Side-chain swaps in a minibinder against an SRPBCC domain-containing protein

The binder covered a surface of an SRPBCC domain-containing protein formed mostly by β-strands, where nonpolar side chains lay among charged and polar ones. All structures and binding outcomes described here were computed, not measured.

Target sequence: MPSRMSPHEIQESDMSTQQERQSFTLSMEREFDAPRDLVFKAFMDPQTLSAWFGPEGVDTPLDRIEVEPRVGGVWRMVMVYEEDGVPKESPIDSVIQEYDPPRLLATSQLDSDLAEGQTHVMSLRLEFEDIGGRTLLRLTQSGFNSQEYADMTRDGWASSFTLLDAELGRTRPKSDAGTINS

Starting binder sequence: SIFEEFEEVFEKYPELRDFLEKILKEYPDDREEIEEKFREAFKESKDPREAARKLKNLLIEFLLKKQKQ

Structure prediction before any mutation:
């Protein structure tokens, strides 16, 4: 007996039965005291990524970073940390979907729902706006399987961005005004 | 099978093999389309790394289209 839930029937009559497509999105903004091209490069340069990417307490080893600056290129790295003395890894293995330096970087990756093993796409979109010699970063990330996961990821980005801010401060030439005051 | 046909790719990229298995199981009506596209992409690839990258891109594109209906 043929199934009453054919692919065509499911598509047309019951979009709500595709609950595995329920996803959550995070959005955040952050200003950086650095030129837009420097902030953009910090997401594309492996040496810079290894210095800042990941929340406090996480290492992102340089020899495991691979970035191909083009649509269809890889955006790959591994965050390494310890949990109760046990080594842990959180890989990022994305494909660049949009690439318009220094304005836009968008990536997507395959991900599995741990509960059911369903495969879906997680996407990251980074928009860089020049604001008078500084940078406004707008981040959108989608495809989370729960609000809790999205919230944890937001906290991770916030922590990582304090490290990025520090890294940008080390690499940006300082004004001569500082030498007068000391 | 496509997994045996491209064993060199999937031995080097076992996570990608797992993703493909799950997708083909969930979308059996699209199996021939996905496999044909991968065979074409593999012919254009210099090595297993390039083939794996192209397969990953194909699977991402496929799933994004399914999410749009």
């Amino acid at each position: 007996m043929p199934s009453r839930m054919s692919p065509h029937e499911i598509q047309e009559s019951d979009m709500s039965t595709q609950q595995e497509r329920q996803s959550f999105t995070l959005s955040m903004e952050r200003e950086f005291d650095a030129p837009r091209d420097l902030v953009f490069k910090a997401f594309m340069d492996p040496q810079t990524l290894s210095a800042w990417f990941g929340p406090e307490g996480v290492d992102t080893p340089l020899d495991r970073i691979e970035v191909e600056p083009r649509v269809g290129g890889v955006w790959r790295m591994v965050m390494v940390y310890e949990e109760d003395g046990v080594p842990k890894e959180s890989p990022i293995d994305s494909v660049i979907q949009e690439y318009d330096p220094p304005r836009l970087l968008a990536t997507s990756q395959l991900d599995s729902d741990l509960a059911e093993g369903q495969t879906h796409v997680m996407s990251l979109r980074l928009e860089f706006e020049d604001i008078g010699g500084r940078t406004l970063l707008r981040l959108t990330q989608s495809g989370f399987n729960s609000q809790e996961y999205a919230d944890m990821t937001r906290d991770g980005w916030a922590s990582s961005f304090t490290l990025l801010d520090a890294e940008l401060g080390r690499t940006r030439p300082k004004s001569d005004a500082g030498t007068i005051n000391s | 099978s496509i997994f045996e046909e491209f064993e060199e790719v999937f031995e080097k990229y076992p996570e990608l093999r797992d993703f493909l298995e799950k997708i083909l199981k969930e979308y059996p009506d699209d199996r021939e389309e996905i496999e044909e596209k991968f065979r074409e992409a593999f012919k254009e690839s210099k090595d297993p790394r390039e083939a794996a990258r192209k397969l990953k891109n194909l699977l991402i594109e496929f799933l994004l289209k399914k999410q749009k209906q």

The 69-residue binder met the target mainly through two helices. Helix 2 lay against the target's Leu110 to Ser112 and Gly117 to Thr119. Helix 4 ran from the target's Glu66 and Glu68 across Val95 and Leu110 to Val121. Each step made swaps in the template, meaning the best binder so far, and was judged against it.

1. The predicted outcome of swapping Glu26 to His and Tyr27 to Met was a large loss of binding. His26 extended its packing from the target's Gln118 to Glu116 and Gly117. However, Met27 lacked the tyrosine's hydrogen bond to target Arg21, and the binder's Phe19 lost contact with target Asp111 and Thr119. Helix 2 may have been seated less well, and the starting design remained the template.

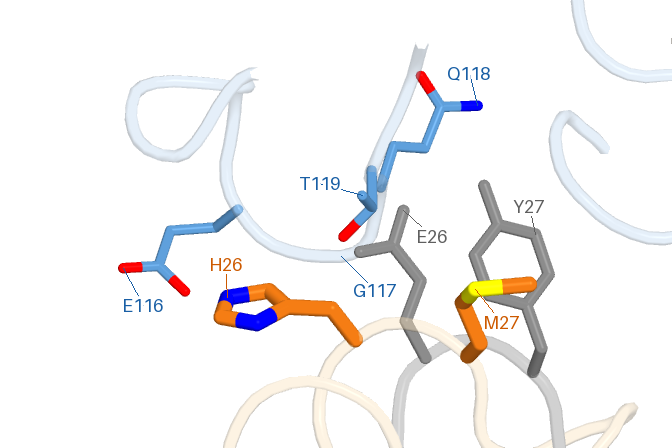
Glu26 to His and Tyr27 to Met near target Glu116, Gly117, Gln118 and Thr119, with the old binder laid onto the new pose, old side chains gray, new ones orange and target residues blue. Each close-up shows one of several predicted models, with close polar atoms joined by dashes; the text goes by what most predictions agree on, which may be fewer bonds.

2. Carrying Asn57 to Gln and Gln67 to Tyr, the binder was predicted to bind worse than the template. Asn57 had packed against target Val95, and Gln67 had brushed target His120 and Val121. Neither of the larger replacements in helix 4 held a lasting contact, and the binder shifted on the target. The swaps were dropped.

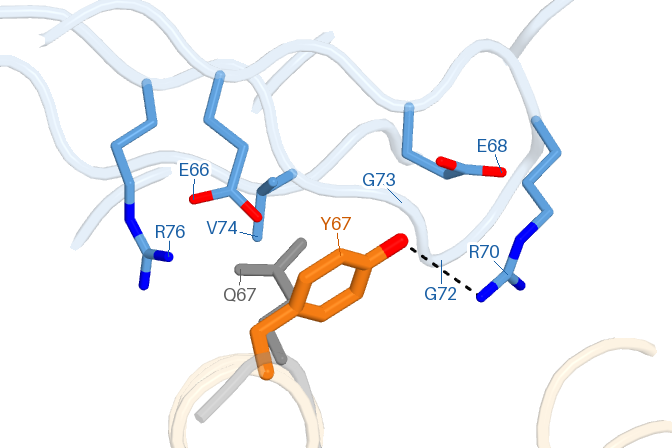
Gln67 to Tyr, with the old binder laid onto the new pose and target residues including Glu66, Glu68, Val74 and Arg76 drawn.

3. Following Ile23 to Ala, Arg49 to Asn and Arg53 to Asn, the modelled complex showed essentially unchanged binding. Ala23 only grazed target Thr119, and Asn49 gave up salt bridges to target Glu66 and Glu68. Yet the arginines had also sat near the target's positive Arg76 and Arg70, whereas neutral Asn53 hydrogen-bonded to Arg76. Relief of repulsion may have offset the losses. The template stood.

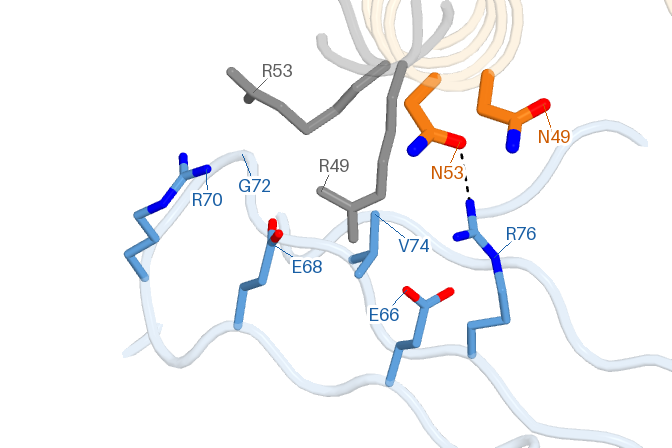
Arg49 to Asn and Arg53 to Asn beside target Glu66, Glu68, Arg70 and Arg76.

4. The computed outcome of Lys22 to Gln and Lys56 to Gly was a severe loss of binding. The variant could not be placed reliably on the target and was discarded. In the template, Lys22 had touched target Gly117, while Lys56 had formed a salt bridge with target Asp93 and packed against Val95. Glycine could do neither job of Lys56 and tends to weaken helices, making it a plausible but unproven cause.

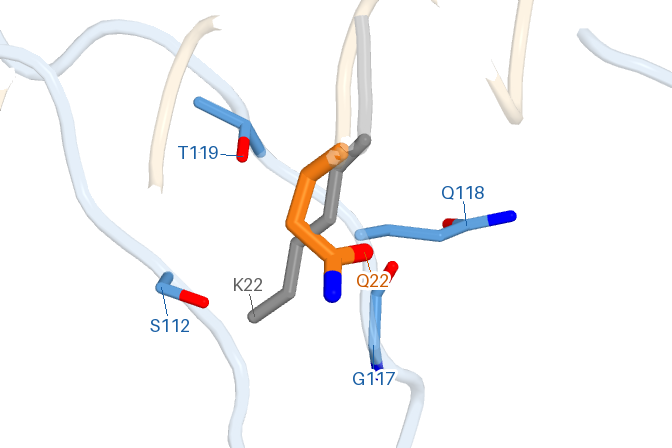
Lys22 to Gln with target Ser112, Gly117, Gln118 and Thr119.

5. With Arg49 to Ala and Leu64 to Phe, the binder was expected to bind worse than the template. Ala49 lost the salt bridges to the target's glutamates, while Phe64 kept target Val121 and also reached Ser108. Since losing those bridges had been tolerated in step 3, the bulky ring may have fitted poorly despite its added contact. Neither swap was kept.

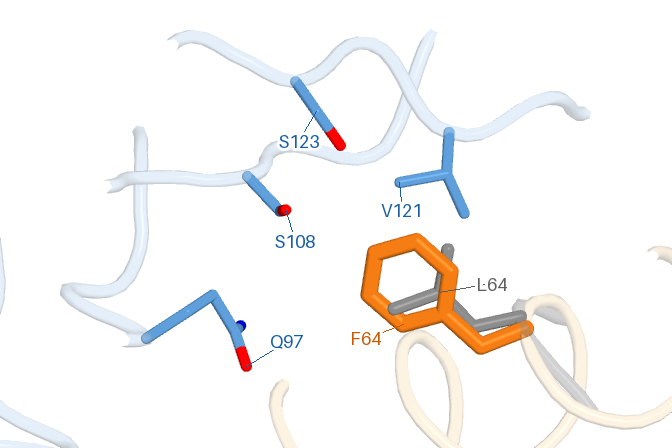
Leu64 to Phe among target Gln97, Ser108, Val121 and Ser123.

6. After Phe19 to His, Glu26 to Gln and Ile34 to Val, the complex showed improved predicted binding. His19 still packed against target Leu110, Asp111 and Thr119, and its polar ring added a hydrogen bond to Thr119. Gln26 stayed against target Gln118 and bonded to the backbone of Thr119. Val34, in helix 3, lay away from the interface. The new hydrogen bonds offered a likely explanation, although no swap was tested alone. This variant became the template.

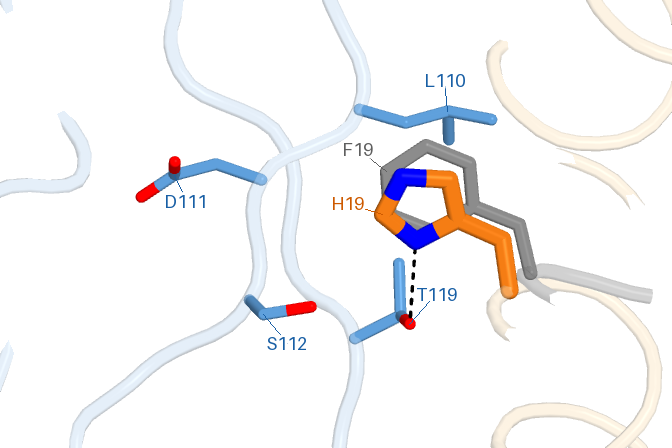
Phe19 to His with target Leu110, Asp111, Ser112 and Thr119.

7. The predicted result of Ile23 to Phe and Ile60 to Arg was a large loss of binding. Phe23 scarcely reached target Thr119, against which the isoleucine had packed. Arg60 retained target Val95, Ser108 and Leu110 but lost Gln109, and the binder's Asn57 came away from Val95. A long, charged side chain probably suited this largely nonpolar patch poorly. The template was retained.

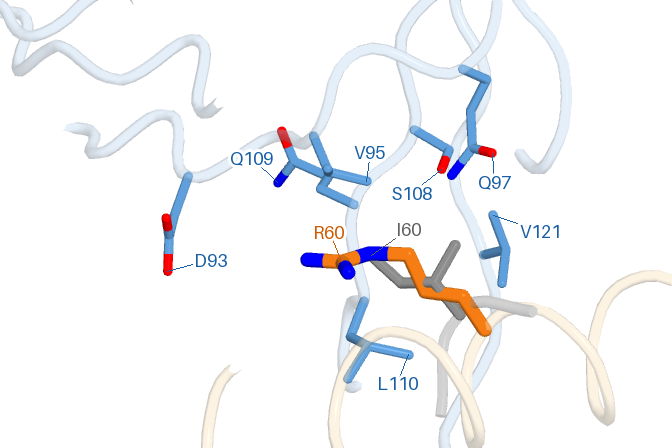
Ile60 to Arg among target Val95, Ser108, Gln109, Leu110 and Val121.

8. Bearing Leu16 to Trp and Asn57 to Ile, the binder was computed to bind far worse than the template. Trp16 in helix 2 packed against target Leu110, which leucine had only brushed. Ile57 touched target Gly72 and Val95 but could not reproduce the asparagine's hydrogen bond to the Gly72 backbone. The binder's Glu15 also came near the like-charged target Asp93. The extra packing apparently failed to compensate, and both swaps were dropped.

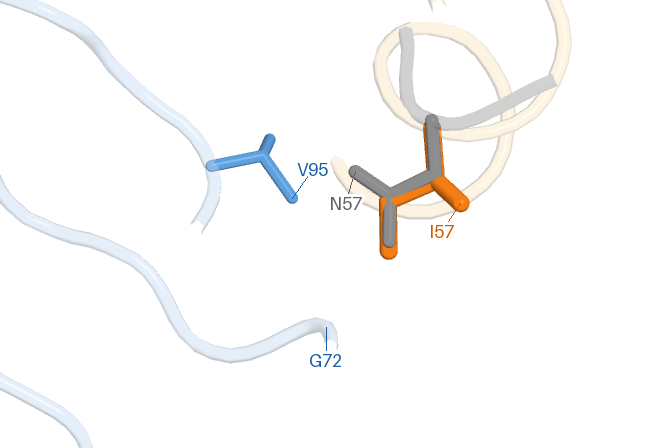
Asn57 to Ile beside target Gly72 and Val95.

9. Following Leu16 to Tyr and Ile60 to Thr, the modelled complex showed badly impaired binding. Tyr16 hydrogen-bonded to target Asp93, but the binder's Glu15 again approached that acid. The smaller, more polar Thr60 touched only target Ser108, giving up Val95, Gln109 and Leu110. Lost nonpolar packing and charge repulsion could each have contributed. The template did not change.

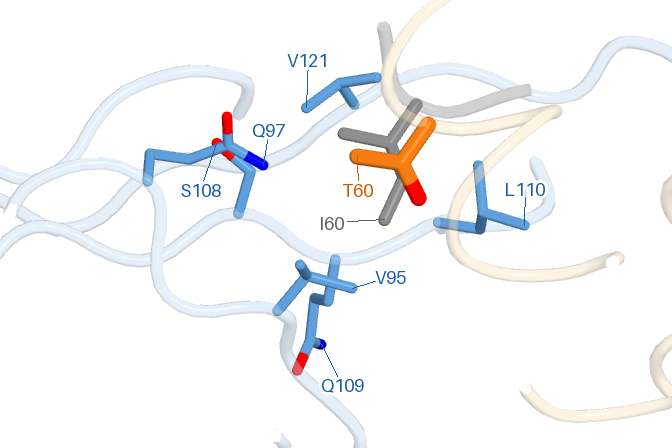
Ile60 to Thr with target Val95, Ser108, Gln109 and Leu110.

10. The expected outcome of Arg53 to His, Ile60 to Ser and Gln67 to Trp was a steep loss of binding. No dependable binding position emerged. The swaps removed side chains that had formed a salt bridge with target Glu68, covered the Val95 and Leu110 patch, and hydrogen-bonded to the Val121 backbone, respectively. Serine was probably too small for that patch, though the other swaps could have shared the blame. None was kept.

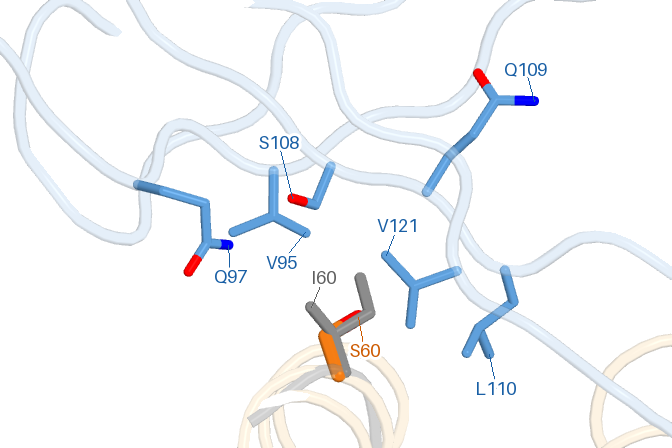
Ile60 to Ser, with the variant laid onto the earlier design's pose near target Val95, Ser108, Leu110 and Val121.

11. Carrying Lys22 to Asn and Gln67 to Glu, the binder was predicted to bind better than the template. Asn22 kept the packing against target Gly117 and Gln118 and exchanged the lysine's hydrogen bond to Ser112 for one to Thr119. Glu67 lost the bond to the target's Val121 backbone and only skimmed that region. The short amide at position 22 seemed the likelier source of the gain, but the pair was not separated. Both swaps entered the template.

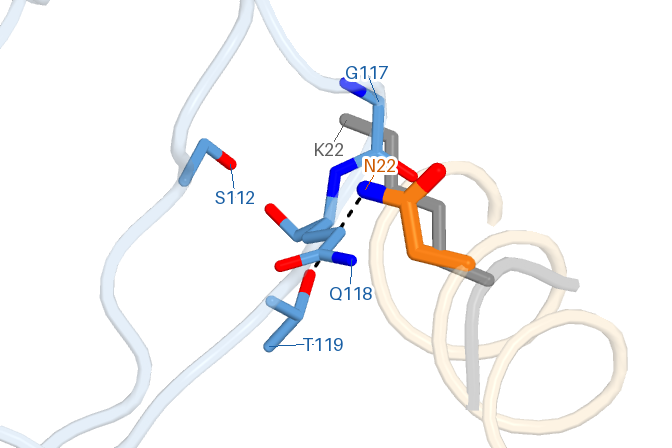
Lys22 to Asn with target Ser112, Gly117, Gln118 and Thr119.

12. After Ala52 to Gly, Arg53 to Asn and Glu61 to Arg, the complex showed about the same computed binding. Asn53 stayed against target Val74, trading the Glu68 salt bridge and the nearness to Arg70 for a hydrogen bond to Arg76. Position 52 remained out of contact. Arg61, unlike the glutamate, bonded to target Gln97, as did the binder's Asn57. The added bonds brought no evident net benefit, so the template stood.

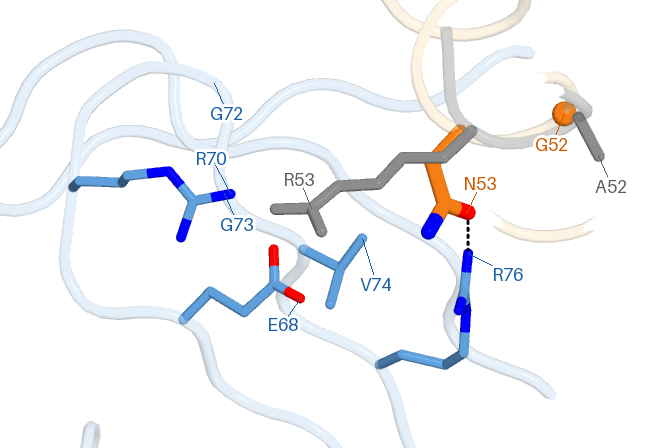
Arg53 to Asn and Ala52 to Gly near target Glu68, Arg70, Val74 and Arg76.

13. The predicted outcome of Glu50 to Asp, Leu59 to Met and Lys65 to Glu was no real change in binding. Met59 packed against target Leu110 as leucine had, suggesting that either nonpolar chain could serve. The binder's Lys56 also reached Leu110, while positions 50 and 65 made no lasting target contact before or after. The swaps were not carried forward.

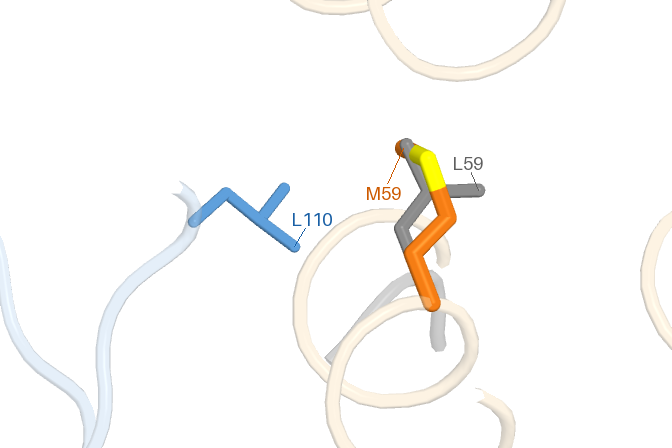
Leu59 to Met beside target Leu110.

14. With Arg53 to Asn and Glu61 to Arg, the binder was expected to bind like the template. Asn53 again bonded to target Arg76 in place of the Glu68 salt bridge, and Arg61 again reached target Gln97. This repeated step 12 without the glycine, implying that the swap at position 52 had mattered little. The template was unaltered.

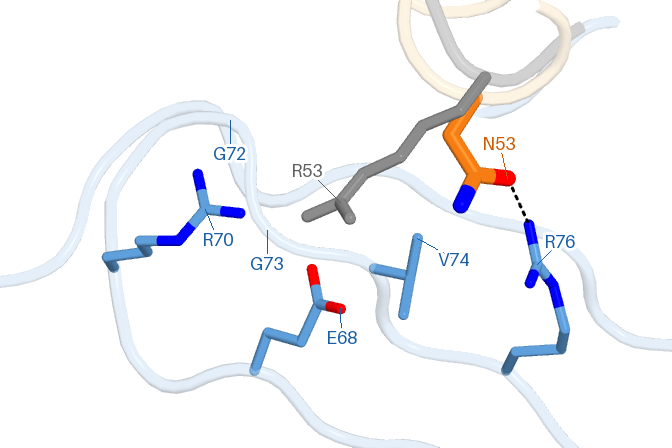
Arg53 to Asn with target Glu68, Arg70, Val74 and Arg76.

15. Following Glu36 to Ala and Ser45 to Ala, the modelled complex showed essentially unchanged binding. Position 36 lay in helix 3 and position 45 in a loop. Neither engaged the target with its old or new side chain, which probably explained the indifference. The template was retained.

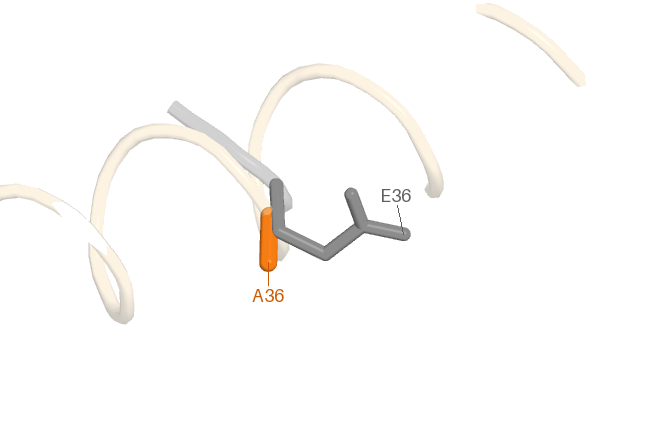
Glu36 to Ala, with no target residue close enough to be drawn.

16. The computed outcome of Glu8 to Asp, Arg53 to Asp and Leu58 to Ala was little change in binding. Positions 8 and 58 stayed clear of the target. Asp53 still touched target Val74, but now paired with Arg76 instead of Glu68 and lay near the like-charged Asp93. On this mixed surface, either charge apparently met both attraction and repulsion. The swaps were not adopted.

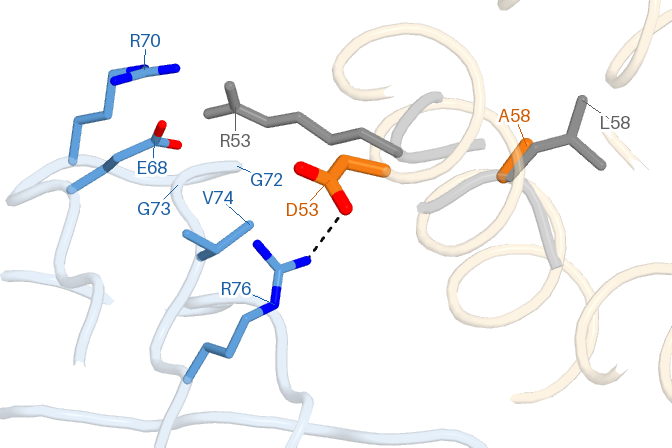
Arg53 to Asp and Leu58 to Ala, with target Glu68, Arg70, Val74 and Arg76.

17. Carrying Leu59 to Ile, Ile60 to Leu and Leu64 to Ala, the binder was predicted to bind worse than the template. Ile59 kept target Leu110, and Leu60 preserved the isoleucine's contacts while adding target Val121. Ala64, however, no longer reached Val121, and the binder's His19 lost its packing against target Ser112. The shortening at position 64 was a plausible cause, although altered shapes at 59 and 60 could also have mattered. The template stood.

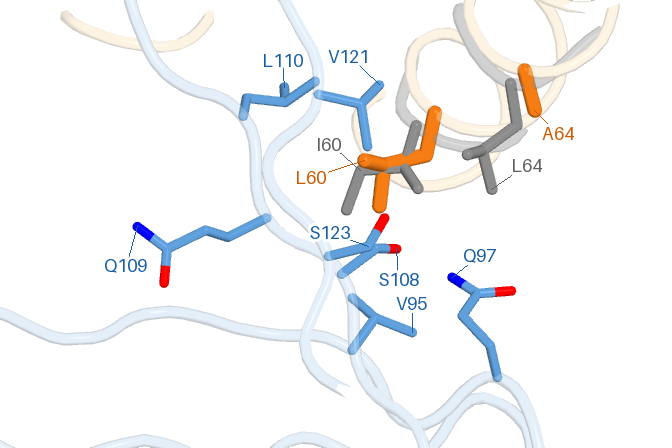
Ile60 to Leu and Leu64 to Ala among target Val95, Ser108, Leu110 and Val121.

The best design overall was the template from step 11, which combined Phe19 to His, Lys22 to Asn, Glu26 to Gln, Ile34 to Val and Gln67 to Glu. It was predicted to bind far better than the starting design, with a confidently modelled interface.

Final binder sequence: SIFEEFEEVFEKYPELRDHLENILKQYPDDREEVEEKFREAFKESKDPREAARKLKNLLIEFLLKKEKQ

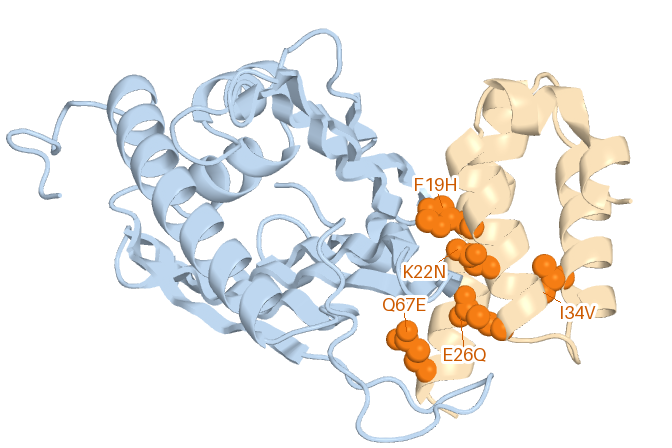
The whole final complex, with the target pale blue, the binder pale orange and side chains that differ from the start as orange spheres.

For this target, the predictions favored a nonpolar center bordered by hydrogen bonds. On binder helix 4, they favored medium-sized aliphatic side chains: Ile60 over target Val95 and Leu110, Leu or Met at 59 against Leu110, and Leu63 and Leu64 against Val121. Beside these, the binder's Lys56 paired with target Asp93, and its Asn57 bonded to the target's Gly72 backbone. On helix 2, the predictions favored neutral polar groups, with His19, Asn22 and Gln26 all hydrogen-bonding to target Thr119. Binder position 53, facing mixed charges, accepted Arg, Asn or Asp.

The predictions argued against small polar or charged residues at binder position 60, aromatic rings at 16, Phe or Ala at 64, and giving up Lys56 or Asn57. Because these swaps always came with others, each warning remained an inference.